The target is a B30.2/SPRY domain-containing protein from Percomorphaceae: MKLLSPGLESLHCKLEGLSLSGCLITEEGCTSLASALSSNPSHLRVLDLSFNHPGDSGMTLLSAGLKDPRWRLDTLRVEPAGVRWLRPGLRKYSCQLTIDANTVNTKLQLSDNNRKVTHVEEVQSYPDHPDRFDYWNQLLCRNGLTGRCYWEVEWRGNVIISMSYGRIGRKGGSNNCLFGGNDQSWRLSCSDHGPLYILHNNRYTSISSSSSSSVSNRAAVYVDCPAGTLSFYRVSSDTLIHLHTFNTTFTEPLYPGFRVDFGSSVFLC

The starting binder is a nanobody (VHH): QVQLVESGGGLVQAGGSLRLSCAASGFTLDSYVTYWYRQAPGKEREWVAAIFGGNGETEYADSVKGRFTISRDNAKNTVYLQMNSLKPEDTAVYYCYVDDSPSYWGQGTQVTVSA

Backbone model:
Amino acid sequence: MKLLSPGLESLHCKLEGLSLSGCLITEEGCTSLASALSSNPSHLRVLDLSFNHPGDSGMTLLSAGLKDPRWRLDTLRVEPAGVRWLRPGLRKYSCQLTIDANTVNTKLQLSDNNRKVTHVEEVQSYPDHPDRFDYWNQLLCRNGLTGRCYWEVEWRGNVIISMSYGRIGRKGGSNNCLFGGNDQSWRLSCSDHGPLYILHNNRYTSISSSSSSSVSNRAAVYVDCPAGTLSFYRVSSDTLIHLHTFNTTFTEPLYPGFRVDFGSSVFLC
Amino acid sequence: QVQLVESGGGLVQAGGSLRLSCAASGFTLDSYVTYWYRQAPGKEREWVAAIFGGNGETEYADSVKGRFTISRDNAKNTVYLQMNSLKPEDTAVYYCYVDDSPSYWGQGTQVTVSA
Repeated sequence: MKLLSPGLESLHCKLEGLSLSGCLITEEGCTSLASALSSNPSHLRVLDLSFNHPGDSGMTLLSAGLKDPRWRLDTLRVEPAGVRWLRPGLRKYSCQLTIDANTVNTKLQLSDNNRKVTHVEEVQSYPDHPDRFDYWNQLLCRNGLTGRCYWEVEWRGNVIISMSYGRIGRKGGSNNCLFGGNDQSWRLSCSDHGPLYILHNNRYTSISSSSSSSVSNRAAVYVDCPAGTLSFYRVSSDTLIHLHTFNTTFTEPLYPGFRVDFGSSVFLC
Repeated sequence: QVQLVESGGGLVQAGGSLRLSCAASGFTLDSYVTYWYRQAPGKEREWVAAIFGGNGETEYADSVKGRFTISRDNAKNTVYLQMNSLKPEDTAVYYCYVDDSPSYWGQGTQVTVSA
């Protein structure tokens, strides 16, 4: 929110529509946005804050601002709103993931109707395949995503949760084949007891660890391909803790992907 | 062959200092995230510190922030953990872990802090 406020305050801002849906905009973020709009009621006509948690104060400020005749905003979407609504709201975009067995590295074992991936010491007897990752302990899911999709996974140990173009490299140990190590993949790196972090185009973004007792080893991913947004969350009780949102242009279908390190597992929920 | 070798552990009095080393061979540490973890007897393994590839950004667990410093020497392909103001509760086996490498864990190095 702080990075957008100066642009909205500019006298020359011509942006008419802004969607921050599912971006974990908080009460502080909504206050900052309301202040920017009050300072310079720009060309903005549509603001989508759905799937956020603006709080009572944030809702009051935005509602009051919408009645202000100096604001050009005529469409404000805030529902679903509040932290308790974020996860149920995004679940209406749920999609089912199917692992592409032809991509699975031979150190990864599939179980539970191909919904659980475990790193094992014993090399699995998978047929050779041009699409199989042969160095990184990675796999891709089968169906390329082109719309809105929400999915959840549970993890144990150290894993990577990723969205990737299908043309990512498969053979060898270069960064061209590593989720997040190239411009074709976006990743969340997860651990049981350490920091989570983001990697894209080999650029790291650290995520502070949570001390909340309700935080679980469960991640949620929401992608809106036409809008160019990809959001990662960590599940906390019945709510989502926002970790990161990528804003970009997706030019190819996106495939969910996972890397599963030694002693680790992922379960597709 | 890819290897991670931890060293520098030992016995030290409370308030003292130790410097742990994690030397890597077979790959370069500056392209990866390197973690220090620790495990006290009868407890789960606990994350301590991380240093990120590229810019060398660092993160610390709350229990060690301000007392421990993680750093990387690219010429020696080694990550260090400088531990100052040590407390008895810092007693543990300390492990190096490198994300995105074939080697996940070393054998660890014992740190014992006496009262």

Numbering is sequential along each chain, with no antibody scheme applied. The site spans strands and loops of the target. Its Pro195, Tyr197, Tyr204 and Ser206 face the binder's CDR1 and CDR2, while its Leu178, Arg187, Arg259 and Asp261 face CDR3. Nothing here is measured: the structures are computed, and each effect on binding reflects how a structure prediction model rates the interface.

## Design 1: position 102

The first mutation is tryptophan in place of Pro102, a CDR3 residue that only grazes the target's Tyr135. Predicted affinity decreases. The variant cannot be placed reliably on the target, so contacts offer no explanation, though proline may help shape the loop. The starting design remains the parent sequence, the best so far and the base for further mutations.

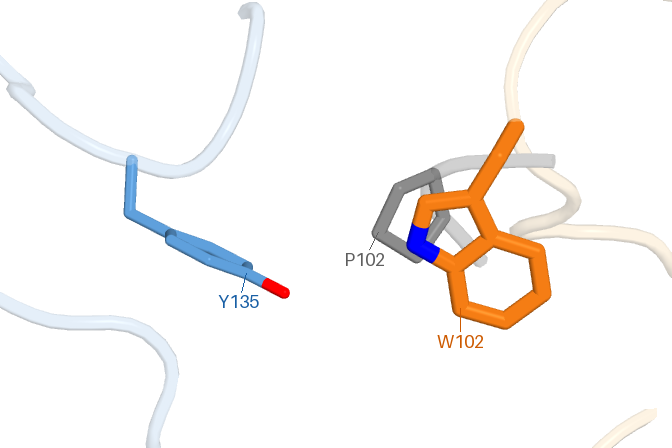
Tryptophan in place of Pro102 near Tyr135, with the old side chain gray, the new one orange and target residues blue. The close-ups each come from a single predicted structure, whose polar contacts are dashed; a bond that most other predictions lack is treated as absent in the text.

## Design 2: position 100

This design has methionine in place of Asp100, which lies against the target's Leu178 and forms salt bridges with Arg187 and Arg259. The mutation is predicted to be very damaging and is dropped. No dependable binding mode emerges, probably because neutral methionine cannot pair with the arginines.

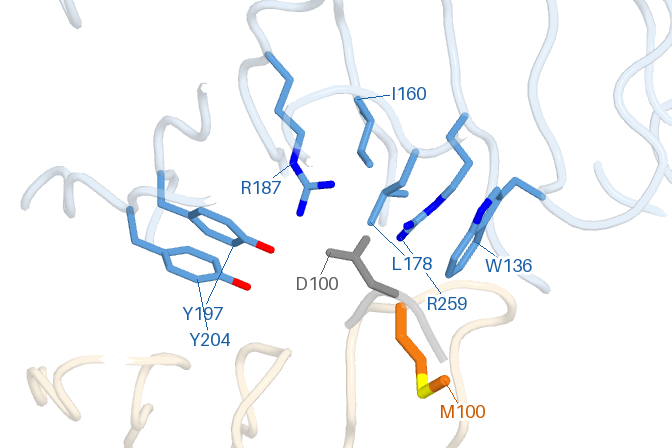
Methionine in place of Asp100, overlaid on the earlier pose, with target Leu178, Arg187 and Arg259.

## Design 3: position 53

Next is proline in place of Gly53, a CDR2 residue that scarcely reaches the target's Tyr204. The modelled interaction gets much stronger, making this the parent sequence. Proline rests against Tyr204, and the binder's Tyr37 gains a hydrogen bond to the target's Asn158. The proline ring likely adds nonpolar contact while stiffening the loop.

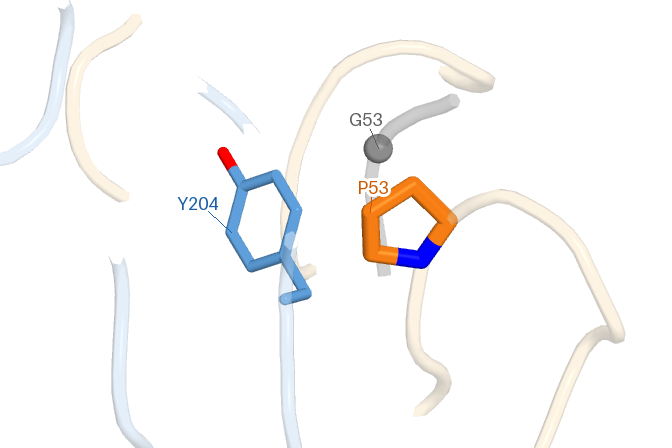
Proline in place of Gly53, with target Tyr204.

## Design 4: position 52

Here we have alanine in place of Phe52, whose ring sits against the target's Pro195, Tyr197 and Ser206. The result is expected to be a far weaker binder, so Phe52 stays. The model finds no convincing arrangement for the complex. Presumably a methyl group cannot cover the surface that the ring does.

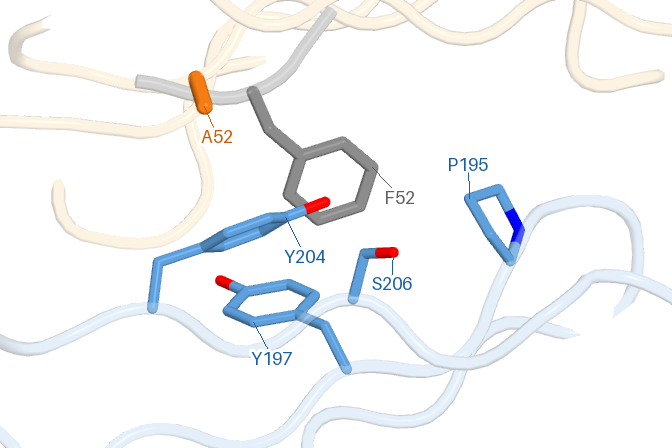
Alanine in place of Phe52, with target Pro195, Tyr197, Tyr204 and Ser206.

## Design 5: positions 53 and 55

Glycine goes in place of both Pro53, which leans on the target's Tyr204, and Asn55, which has no consistent contact. The pair is expected to hurt and is discarded. Neither glycine holds on to the target, although the binder's Tyr104 now meets the target's Phe262. Losing proline plausibly explains the decline, but Gly55 may contribute.

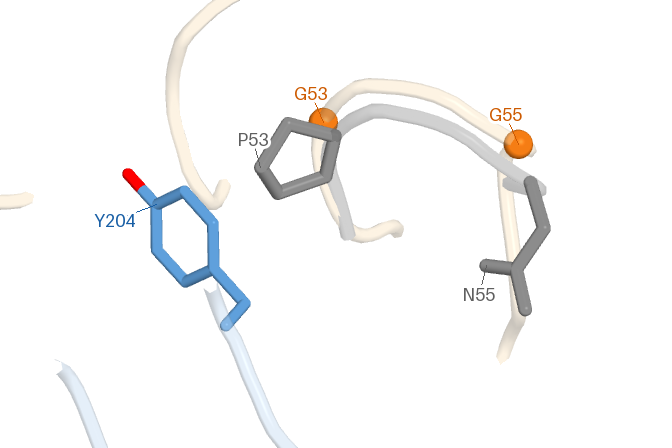
Glycine in place of Pro53 and Asn55, with target Tyr204.

## Design 6: positions 33 and 59

This design combines methionine in place of Val33, which contacts the target's Tyr197 and Tyr204, with glutamine in place of Glu59, which contacts Pro195. Predicted affinity increases, and both mutations enter the parent sequence.

Met33 meets the same tyrosines, and Gln59 hydrogen bonds to the backbone of the target's Ile207. The binder's Phe52 gains contact with Tyr204, while its Ser31 loses a backbone hydrogen bond to that residue. Either mutation could be responsible.

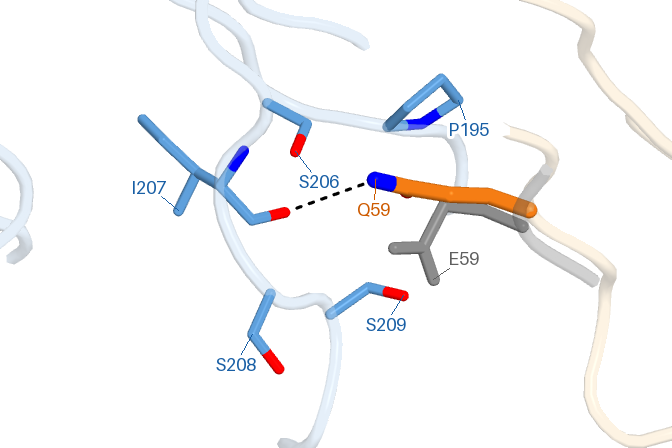
Glutamine in place of Glu59, with target Pro195, Ser206 and Ile207.

## Design 7: positions 52 and 99

The mutations are tyrosine in place of Phe52 and serine in place of Asp99. Phe52 contacts the target's Tyr197, Tyr204 and Ser206. Asp99 hydrogen bonds to Tyr197 and pairs with Arg259, but sits near the like-charged Asp261.

Together they are predicted to be tolerated, with no clear gain, so the parent sequence stands. Tyr52 keeps the ring's contacts, while Ser99 only brushes Arg187, Tyr197 and Asp261. Relief of repulsion may offset the lost bonds, or tyrosine may compensate.

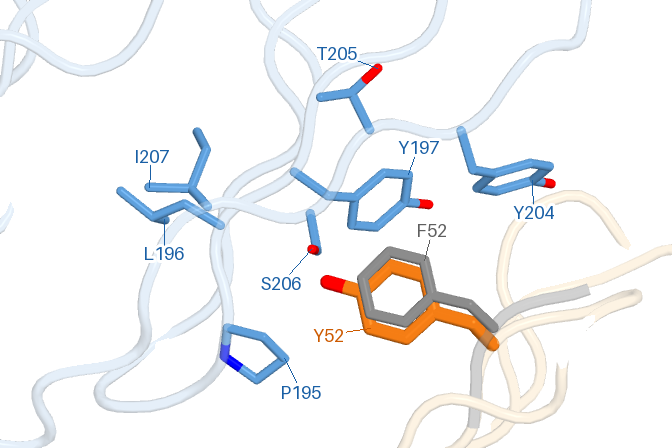
Tyrosine in place of Phe52, with target Tyr197, Tyr204 and Ser206.

## Design 8: position 100

Now comes tyrosine in place of Asp100, the partner of the target's Leu178, Arg187 and Arg259. Predicted affinity decreases sharply, and aspartate stays. Tyr100 makes only glancing contact with Tyr135 and Arg259. As with methionine, a larger neutral side chain seems unable to replace the negative charge.

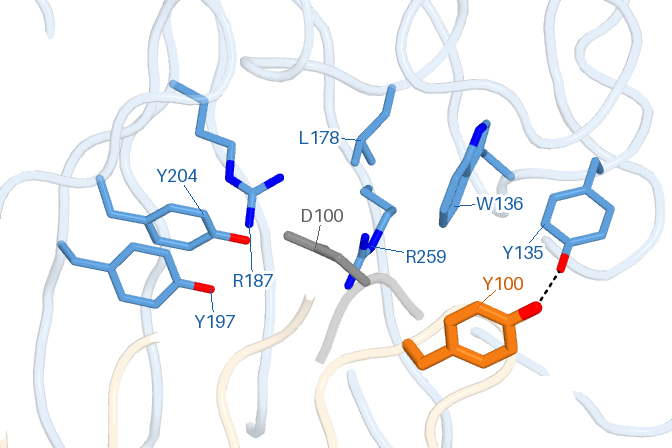
Tyrosine in place of Asp100, with target Tyr135, Leu178, Arg187 and Arg259.

## Design 9: positions 33 and 102

This design has leucine in place of Met33, which lies on the target's Tyr197 and Tyr204, and aspartate in place of Pro102, which skims Tyr135. The modelled interaction gets much weaker, and neither is kept.

Leu33 retains the tyrosine contacts, Asp102 hydrogen bonds to Tyr135, and the binder's Gln59 reaches the target's Pro195. These contacts do not explain the decline. Removing proline may again disturb CDR3, but leucine could share the blame.

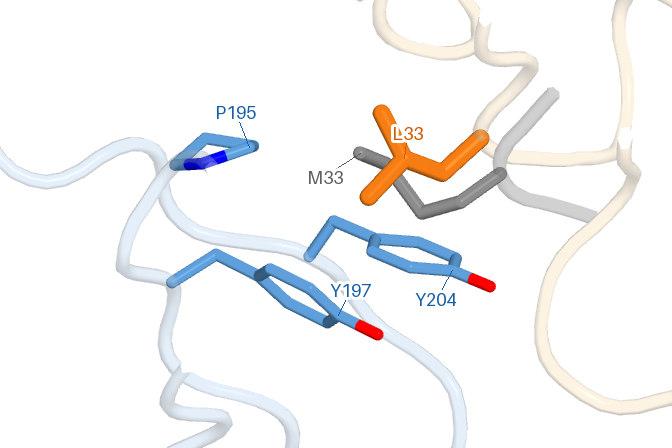
Leucine in place of Met33, with target Pro195, Tyr197 and Tyr204.

## Design 10: positions 33 and 53

Leucine in place of Met33 now accompanies glycine in place of Pro53. Both old residues touch the target's Tyr204, and Met33 also touches Tyr197. The combination is predicted to be damaging, leaving the parent sequence unchanged.

Leu33 keeps its contacts and adds a backbone hydrogen bond to Tyr204, which Gly53 hardly reaches. Losing proline could account for the outcome, so leucine's own effect remains uncertain.

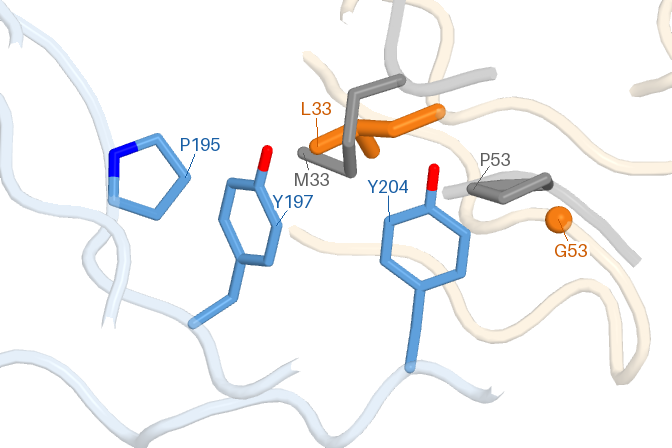
Leucine in place of Met33 and glycine in place of Pro53, with target Tyr197 and Tyr204.

## Design 11: position 59

The only mutation is glutamate in place of Gln59, which hydrogen bonds to the backbone of the target's Ile207. This is expected to be a weaker binder, so glutamine is retained. Glu59 loses that bond and just grazes Ser206. Glutamine's amide can donate a hydrogen bond whereas a carboxylate cannot, which may explain the preference.

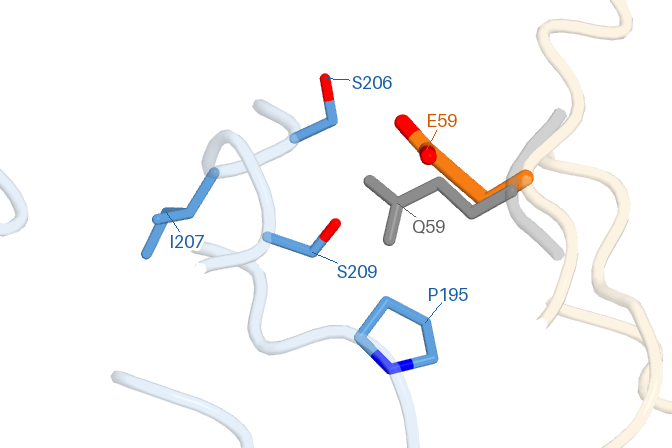
Glutamate in place of Gln59, with target Ser206 and Ile207.

## Design 12: positions 33 and 57

Here phenylalanine goes in place of Met33, against the target's Tyr197 and Tyr204, and alanine in place of Glu57, which hydrogen bonds to Ser206. Predicted affinity decreases, and both are set aside.

Phe33 still meets the tyrosines, but Ala57 has no lasting contact and the binder's Phe52 loses touch with Tyr197. Crowding by the new ring, the missing hydrogen bond, or both could be the cause.

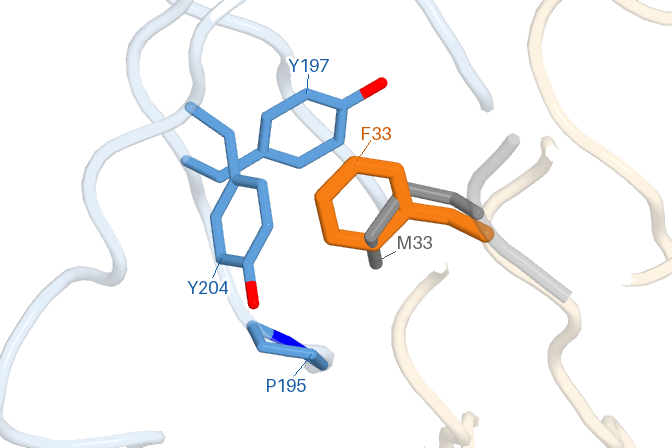
Phenylalanine in place of Met33, with target Pro195, Tyr197 and Tyr204.

## Design 13: positions 35 and 52

This design has phenylalanine in place of Tyr35, which rests on the target's Pro195, and tyrosine in place of Phe52, which contacts Tyr197, Tyr204 and Ser206. The pair is predicted to be advantageous and joins the parent sequence.

Phe35 touches Tyr197 as well as Pro195, while Tyr52 preserves the existing contacts. Shedding the hydroxyl at 35 may let that ring settle closer, though neither mutation is tested alone.

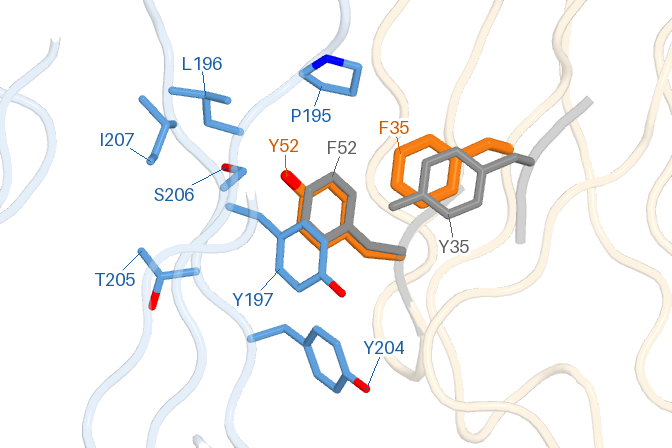
Phenylalanine in place of Tyr35 and tyrosine in place of Phe52, with target Pro195, Tyr197, Tyr204 and Ser206.

## Design 14: positions 97 and 99

CDR3 receives arginine in place of Tyr97, which hydrogen bonds to the target's Asp261, and leucine in place of Asp99, which pairs with Arg187 and Arg259, hydrogen bonds to Tyr197 and lies near Asp261. These mutations are expected to hurt badly and are not kept.

Arg97 forms a salt bridge with Asp261, but Leu99 only skims Tyr197 and Asp261. Since Ser99 is tolerated in design 7, lost charge alone is an unlikely explanation. Leucine may suit this polar patch poorly, or Arg97 may be unwelcome near the target's arginines.

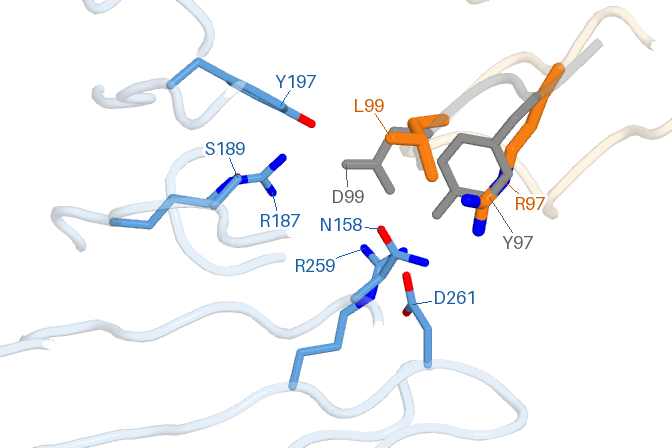
Arginine in place of Tyr97 and leucine in place of Asp99, with target Arg187, Tyr197, Arg259 and Asp261.

## Design 15: positions 35 and 53

The mutations are tyrosine in place of Phe35, which contacts the target's Pro195 and Tyr197, and glycine in place of Pro53, which contacts Tyr204. The modelled interaction gets weaker, so the parent sequence holds.

Tyr35 touches only Pro195, Gly53 nearly loses Tyr204, and the binder's Tyr97 no longer hydrogen bonds to the target's Asp261. Reduced packing is a plausible cause, but the two effects cannot be separated.

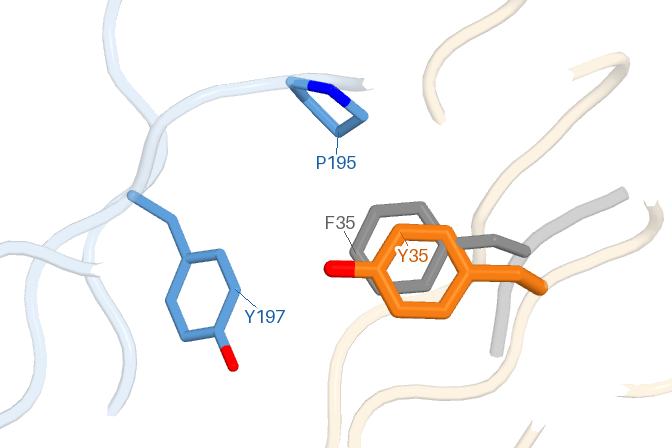
Tyrosine in place of Phe35, with target Pro195 and Tyr197.

The best overall is design 13: QVQLVESGGGLVQAGGSLRLSCAASGFTLDSYMTFWYRQAPGKEREWVAAIYPGNGETQYADSVKGRFTISRDNAKNTVYLQMNSLKPEDTAVYYCYVDDSPSYWGQGTQVTVSA

It carries Met33, Phe35, Tyr52, Pro53 and Gln59 as changes from the start, has a confidently modelled interface, and is expected to be a much stronger binder.

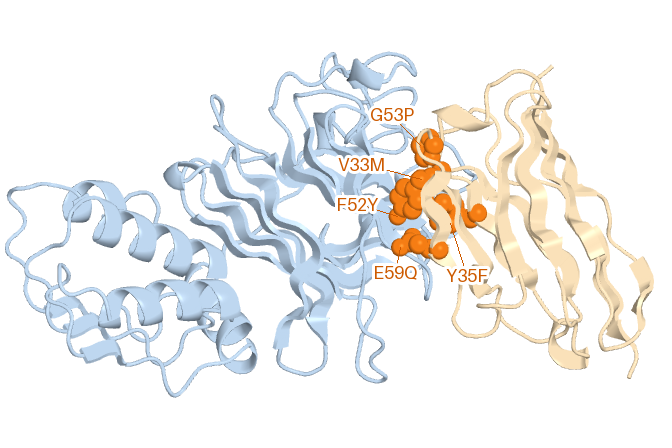
The final complex, with the target pale blue, the binder pale orange and side chains that differ from the start as orange spheres.

The predictions favor a binder that covers the target's Pro195, Tyr197 and Tyr204 with nonpolar and aromatic side chains, especially proline at 53 and an aromatic ring at 52. Met33 and Phe35 fit this pattern, though their individual contributions are unresolved, and framework Trp47 adds contact with Gly194 and Pro195. Among polar contacts, the clearest preferences are Asp100 against the target's Arg187 and Arg259, and Gln59 against its Ile207 backbone. Glu57 and Tyr97 supply further hydrogen bonds, while position 99 appears able to take a small polar residue as well as aspartate.

The predictions argue against bulky neutral residues at 100, alanine at 52, glycine at 53, glutamate at 59, replacing Pro102, and combining Arg97 with Leu99.